Reading a beta-strand surface: a nanobody against a MucB/RseB domain

A single phenylalanine stands out on the edge of this target's beta-sheet, a greasy aromatic patch with arginines on one side and a glutamate on the other. The target is the MucB/RseB C-terminal domain-containing protein from the Pseudomonas syringae group, and the binder is a nanobody, a single antibody domain that grips mainly through three loops, CDR1, CDR2 and CDR3. All structures and binding effects described here are computed predictions; none has been measured.

Target sequence: MAWHSDWLPPGFEVSSSSVRKDPATQSSVTRLMYGDGLAQFSVFVEVVKGASSSDIRTQLGPTVAVSRRLTTPQGDMMVTVVGEGPMGTAERIALSMRNDETPVKK
Starting nanobody: DVQLVESGGGLVQPGGSLRLSCAASESFFRSNNMAWYRQGPGEQRELVAVIFSIGFPYYADSVKGRFTISRDNAKNMVYLLMSNLRPEDTAVYYCNRIDSGPWGQGTQVTVSS

Folding the sequences together gives this model.
């Protein structure tokens, strides 16, 4: 499963992409890190788990955090974008997340 | 109704270390992403670190490289190992879910020479 953002601010590139899977539950989280050398946002994509997960949009000191639920053919996913930077950038990254069927990297 | 208990705070000198603990009820903790927050004197609460349910961490820039968040899902515990503490780390530290929830009493960390 390969997640990416369809939109990034000018100069932003993916600097890290990793997946962690819990062998006990078979659930996984994908982490993508995007940055331009000055600002950085971390994006986490995970399967929605039964808890009441609400979308968030908040400022937590210098950190902004945005989450949204995303419906995919494989089920509902929760996308969380966290970073020290503009709220609007985090929101647009969250709205631009897509999954494609690209083969596993490396 | 106490679902969160923070502990491990104290008075330390600059450069010192502390380990914070958060005990949560199973229903509050299970499958949820957990976080540490802090609130300094006269300041708004700010995010310190997040630990996703399967162990991915996130850190605020101000604590990267000095703090380590971890979780023990079997015990419903979250930890924050704080190293190389600075006076600006002085705050009440709170544990909670990332998306919201009731707040515990917090645990005071004071870094003073």

Numbering runs sequentially along each chain, so it differs from standard antibody schemes. The phenylalanine is target Phe44, flanked by Arg20, Arg31 and Glu46. In the starting model, CDR2 covers this patch: binder Phe52, Phe56 and Tyr58 all rest against Phe44, while Ile54 reaches Arg20, Asp22, Ser28 and Val29. Framework residues Tyr37 and Leu47 sit on target Leu60. Each design below is compared with the baseline, the best design so far.

Q: Binder Phe52 sits in CDR2. What does the substitution F52Y, which adds a hydroxyl to the ring, do?

A: It ranks worse in the calculation, and the baseline is kept. Phe52 lies against target Phe44 and Glu46; the model cannot place Tyr52 reliably. Perhaps the extra polar group is poorly accommodated beside Phe44.

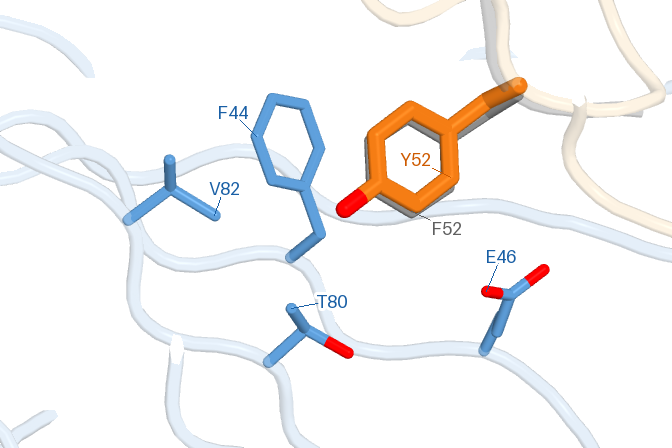
Close-up of F52Y near target Phe44, Glu46, Thr80 and Val82, with the old side chain in gray, the new one in orange and the target's residues in blue. In every panel, a dashed line is a polar contact in that particular model; some don't hold up in repeat predictions, and the text doesn't count them.

Q: Ile98 is in CDR3, close to target Ile56 and Thr80. What happens with I98E?

A: Predicted affinity is far lower, so Ile98 remains. Its contact with Ile56 and Thr80 is only slight, and Glu98 has no dependable modelled position. A likely reason is that a negative charge is costly next to a greasy residue such as Ile56.

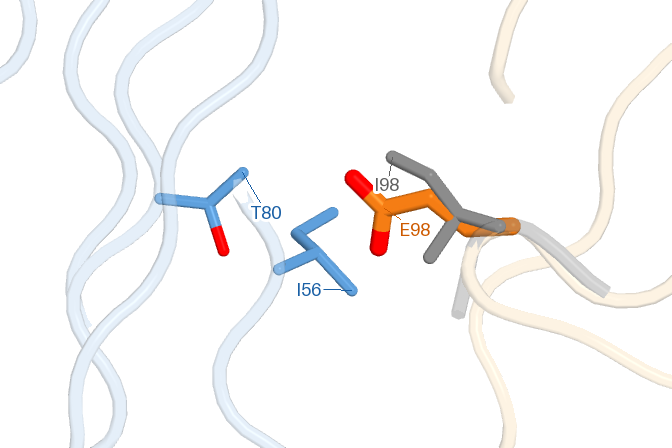
I98E laid onto the earlier design's pose, with target Ile56 and Thr80.

Q: Three CDR2 substitutions arrive together: F52P, I54F and Y58R. How does the design fare?

A: It is strongly disfavored by the calculation and is not carried forward. In the baseline, Phe52 and Tyr58 share Phe44, Tyr58 also meets Ser42, Thr63 and Val82, and Ile54 covers its own patch around Arg20 and Val29. None of the three replacements can be placed with confidence. The blame cannot be divided among them, though losing two aromatic rings near Phe44 may contribute.

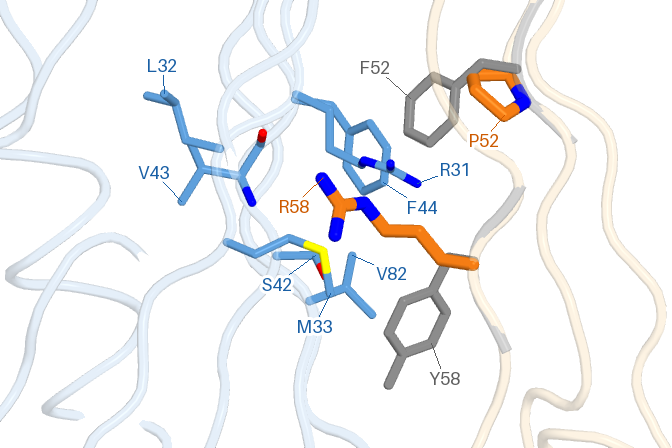
F52P and Y58R laid onto the earlier design's pose, near target Arg31, Ser42, Phe44 and Val82.

Q: The next design changes all three loops: S31Y in CDR1, P57T in CDR2 and D99L in CDR3. What is the effect?

A: Predicted affinity is far higher, and all three substitutions enter the baseline. Ser31 only grazes target Lys49, whereas Tyr31 rests on Ala24 and its backbone hydrogen-bonds to Lys49. Asp99 makes glancing contacts; Leu99 settles against Ile56 and Ala65. Thr57 touches Arg31 and Phe44 as lightly as Pro57 did. Exchanging a charge for a greasy side chain beside Ile56 plausibly helps, but the three effects are not separated.

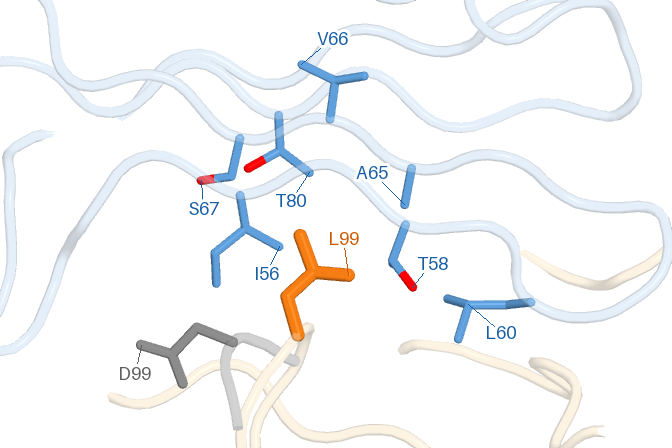
Close-up of D99L, with target Ile56, Leu60, Ala65 and Thr80 among the residues drawn.

Q: Now Y31Q in CDR1 is combined with G55Y and Y58L in CDR2. Does the baseline change?

A: No; the modelled interaction gets much weaker. Gln31 still reaches Lys49, now with a side-chain hydrogen bond to its backbone, but contact with Ala24 is gone. Tyr55 adds only a light touch on Asp22, and Leu58 keeps Val82 but not Thr63. The whole pose shifts, and the backbone pairing between binder Leu47 and target Leu60 disappears. Which substitution drives this is unclear.

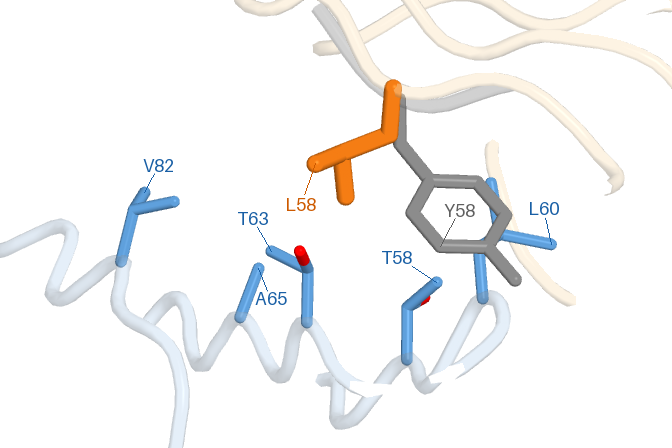
Close-up of Y58L, with the old binder laid onto the new pose, near target Leu60, Thr63, Ala65 and Val82.

Q: Another trio: Y31V in CDR1, with F56Y and Y58E in CDR2. What does the calculation say?

A: This design is expected to hurt binding badly, so the baseline stands. Phe56 is a broad contact, spanning target Ser18, Arg20, Val29, Arg31 and Phe44, while Tyr58 meets Thr63 and Val82. None of the new side chains has a trustworthy position. Placing a charged Glu58 near Val82 may be part of the problem, but the trio cannot be untangled.

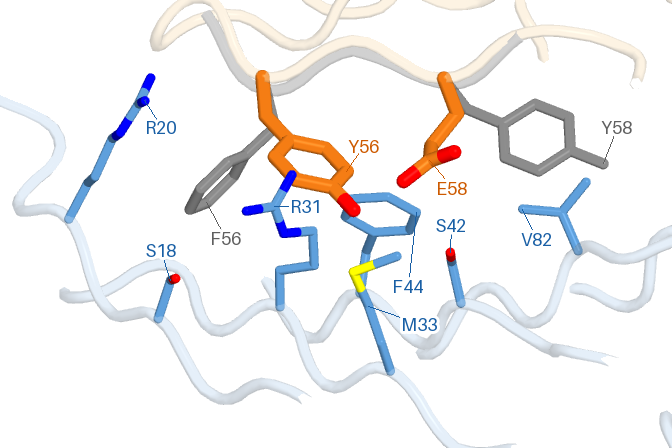
F56Y and Y58E laid onto the earlier design's pose, near target Arg20, Arg31, Phe44 and Val82.

Q: CDR3 residue 99 is now leucine in the baseline. What does L99N do on its own?

A: It ranks worse, and Leu99 is retained. Leu99 lies against target Ile56 and Ala65; Asn99 makes only light contacts with Ser54, Ile56 and Ser67. A polar side chain probably suits this greasy spot less well.

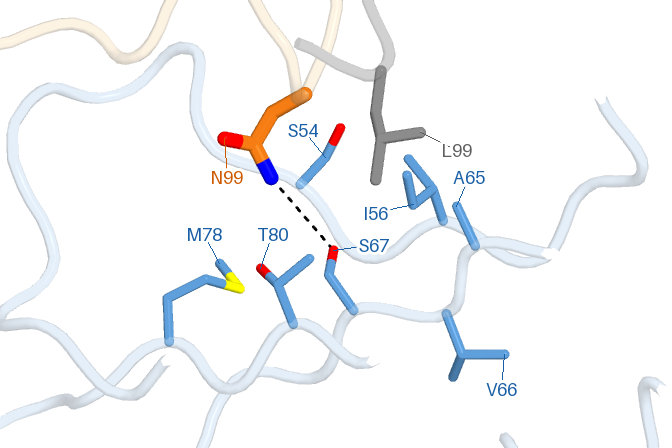
Close-up of L99N, with target Ile56, Ala65, Ser67 and Thr80 among the residues drawn.

Q: Phe29 is in CDR1 and has no steady contact with the target. What follows from F29S?

A: The substitution is favored by the calculation, and Ser29 joins the baseline. Ser29 itself merely brushes Lys49. The larger change is at its neighbor Asn32, which now lies against Glu46 and makes side-chain hydrogen bonds to the backbones of Val47 and Lys49. In exchange, the Tyr31 backbone bond to Lys49 and the Asn33 bond to Glu46 are lost. Possibly the smaller residue lets the loop resettle.

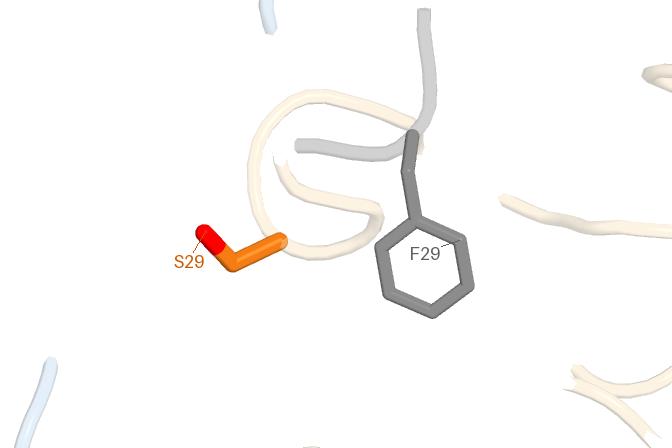
Close-up of F29S, with the old binder laid onto the new pose and no target residue close enough to be drawn.

Q: L99N is made again, this time in the baseline that carries Ser29. What is the result?

A: Predicted affinity drops sharply, and Leu99 stays. Here both Leu99 and Asn99 lie against target Ile56 and Thr58, so direct contacts do not explain the loss. What does change is Asn32, which gives up Glu46 and its bonds to the backbones of Val47 and Lys49, while Asn33 regains its bond to Glu46. As before, asparagine's polarity may fit poorly beside Ile56.

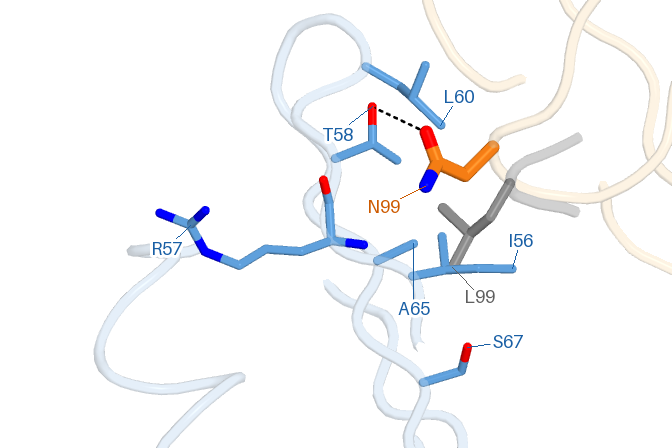
Close-up of L99N in the later baseline, near target Ile56, Thr58, Ala65 and Ser67.

Q: Tyr58 in CDR2 now changes alone, by Y58L. How does this design rank?

A: Far worse, so tyrosine is kept. Tyr58 rests on target Thr63, Val82 and Gly83, and the model offers no reliable placement for Leu58. Leucine is greasy but has neither the ring nor the hydroxyl, so greasiness alone seems not to be enough here.

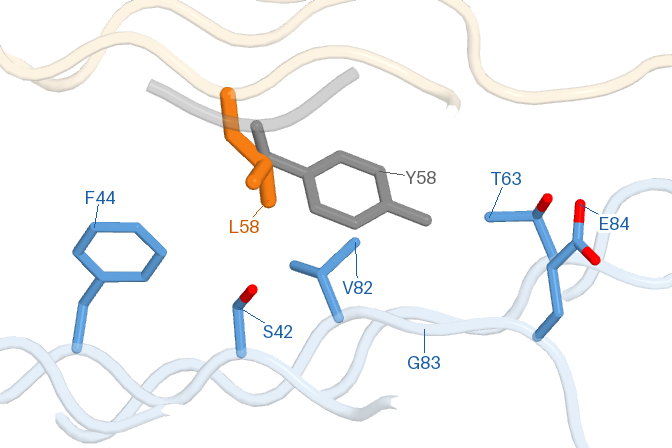
Close-up of Y58L, near target Ser42, Phe44, Thr63 and Val82.

Q: What about F52L in CDR2, which swaps an aromatic side chain for a smaller greasy one?

A: The modelled interaction gets weaker, and the baseline does not move. Phe52 covers Phe44 and Thr80, but Leu52 holds only Phe44. Neighboring Ser53 also loses its hydrogen bonds to Glu46. The smaller, ringless side chain probably fills the space less well.

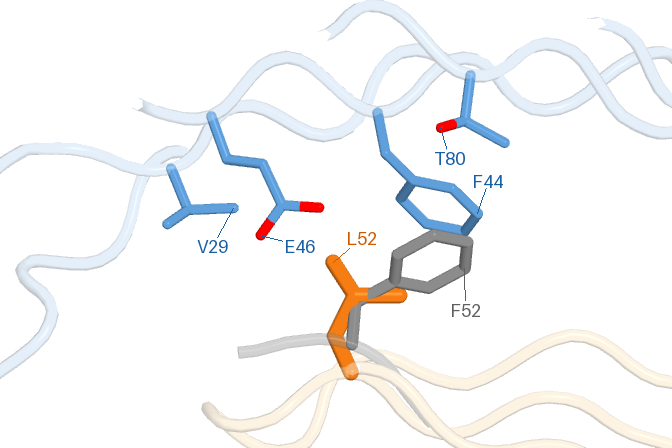
Close-up of F52L, near target Val29, Phe44, Glu46 and Thr80.

Q: Phe56, also in CDR2, undergoes the same kind of swap in F56L. What is predicted?

A: This is expected to hurt, and Phe56 remains. Leu56 keeps target Arg20, Val29 and Phe44 but drops Ser18 and Arg31. Ile54 picks up Ser28, which does not make up the difference. A flat aromatic ring seems better able to span this wide patch.

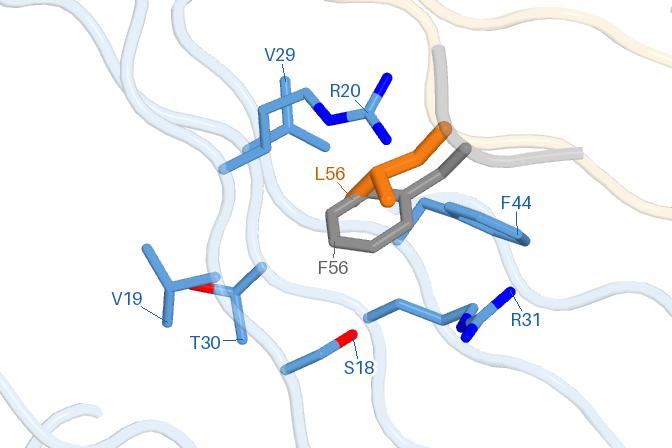
Close-up of F56L, near target Ser18, Arg20, Val29, Arg31 and Phe44.

Q: Ile54 lies between these two aromatic residues in CDR2. What does I54A do?

A: It ranks better, and Ala54 enters the baseline. Remarkably, Ala54 keeps the listed contacts of Ile54: Arg20, Asp22 and Val29, plus a backbone hydrogen bond to Arg20. The gain appears next door, where Ser53 now lies against Asp22, Val29 and Glu46. A smaller side chain may simply allow that closer approach.

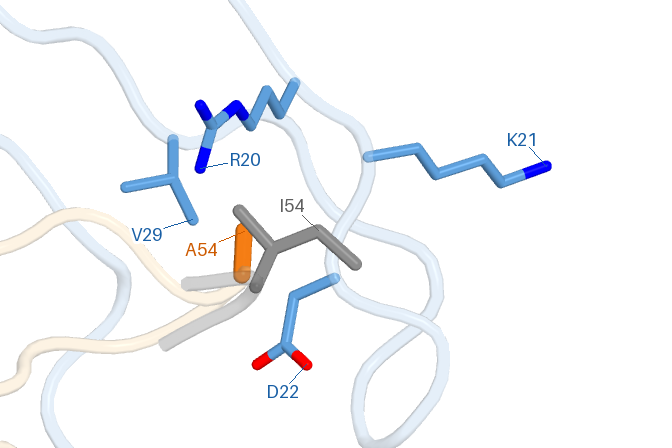
Close-up of I54A, near target Arg20, Lys21, Asp22 and Val29.

Q: Y58Q puts a polar, ringless side chain at CDR2 position 58. Is it tolerated?

A: Predicted affinity is lower, so Tyr58 is kept. Gln58 gains a hydrogen bond to target Ser42 but gives up Phe44, Thr63, Val82 and Gly83. Ser53 and Ala54 also lose contacts. One new polar bond apparently does not repay the lost aromatic surface.

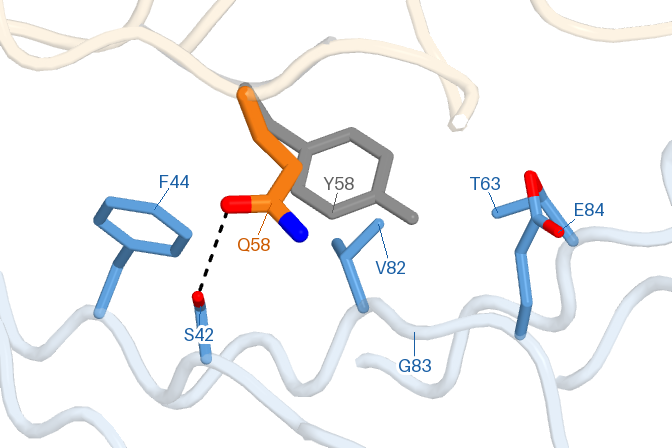
Close-up of Y58Q, near target Ser42, Phe44, Thr63 and Val82.

Q: And F56Q, the matching change at CDR2 position 56?

A: It is disfavored by the calculation, leaving the baseline as before. Gln56 hydrogen-bonds to the backbone of Val29 and still covers Arg20, Val29 and Phe44, but Ser18 and Arg31 are lost. Ser53 also leaves Asp22, Val29 and Glu46. Again, the likely cost is the missing ring.

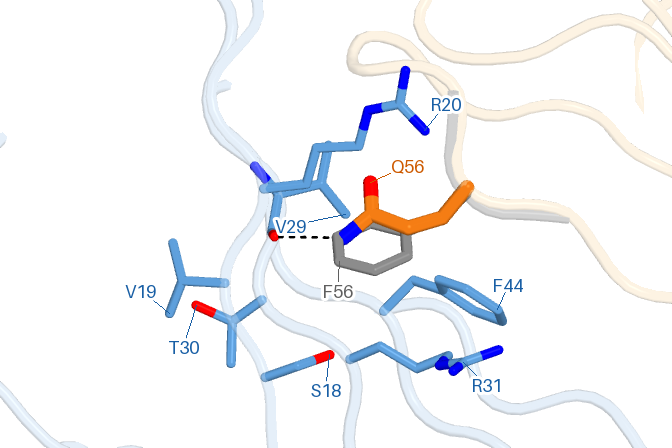
Close-up of F56Q, near target Ser18, Arg20, Val29, Arg31 and Phe44.

Q: F56W keeps position 56 aromatic but makes it larger. Where does it land?

A: It is level with the baseline, which therefore keeps Phe56. Trp56 holds every contact of Phe56, adds Val19 and hydrogen-bonds to the backbone of Val29, while Ser53 loses Asp22. The extra contacts bring no predicted gain, but retaining an aromatic ring may explain why nothing is lost.

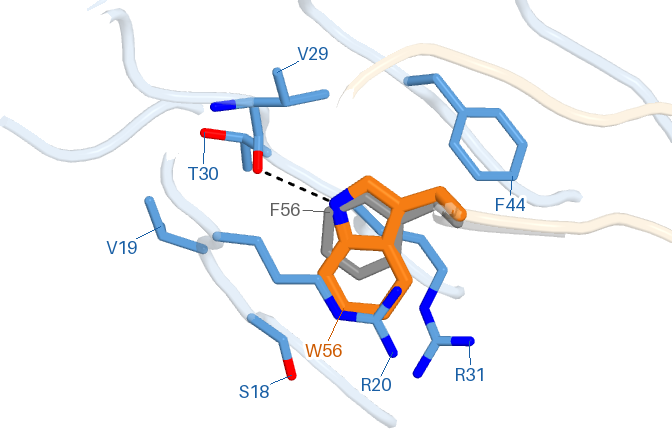
Close-up of F56W, near target Ser18, Val19, Arg20, Val29 and Phe44.

Q: Finally, N32W replaces a small polar CDR1 residue with a large aromatic one. What happens?

A: Predicted affinity is lower, and Asn32 stays. Asn32 touches Glu46, Val48, Lys49 and Met78 and hydrogen-bonds to the backbones of Val47 and Lys49. Trp32 turns to Ala51 and Ser52 instead. Asn33 regains Glu46 and Leu99 gains Ala65, yet the design still falls behind, perhaps because tryptophan cannot replace both of asparagine's backbone bonds.

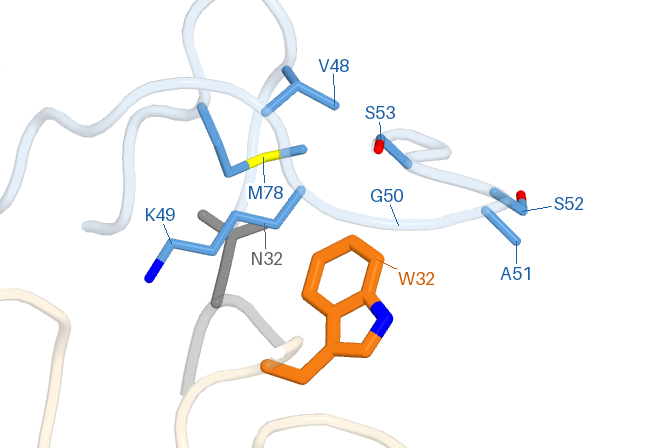
Close-up of N32W, near target Val48, Lys49, Ala51, Ser52 and Met78.

The overall best is therefore the baseline with Ala54, which differs from the start by F29S, S31Y, I54A, P57T and D99L. It ranks far better than the starting design, and its interface is modelled with confidence.

Final nanobody: DVQLVESGGGLVQPGGSLRLSCAASESFSRYNNMAWYRQGPGEQRELVAVIFSAGFTYYADSVKGRFTISRDNAKNMVYLLMSNLRPEDTAVYYCNRILSGPWGQGTQVTVSS

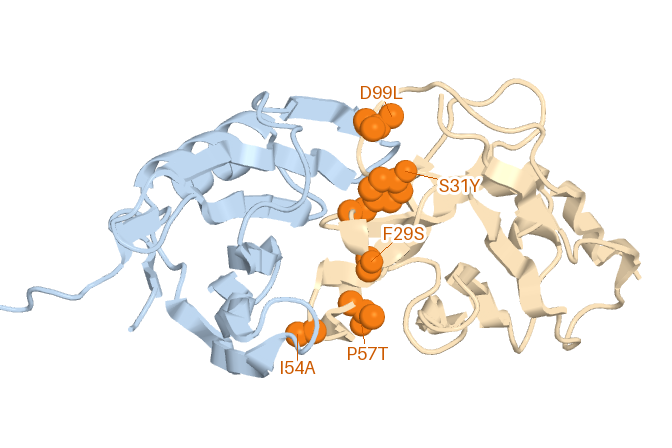
The whole final complex, with the target in pale blue, the binder in pale orange and the side chains that differ from the start as orange spheres.

What does this target want from a binder? The predictions favor aromatic side chains over the Phe44 patch. Position 56 wants a large ring, phenylalanine or tryptophan, rather than leucine or glutamine; tyrosine was seen only within a failing trio. Position 52 favors phenylalanine over both tyrosine and leucine. Position 58 favors tyrosine over leucine and glutamine, and the arginine and glutamate designs also fell, though in company. Between them, position 54 does well with a small alanine, which leaves Ser53 and the backbone close to the strands.

Beside target Ile56, position 99 favors leucine over asparagine, and a charge at position 98 is best avoided. At the Glu46 to Lys49 edge, position 32 wants a small polar side chain that can bond to the target's backbone, and serine at 29 appears to support it. Tyr31 and Thr57 came in with a successful group, so their own value is unproven. Framework residues Tyr37 and Leu47, never varied, hold Leu60 throughout the final interface. Binder Asp61 sits near target Glu84, a pairing of like charges that remains untested.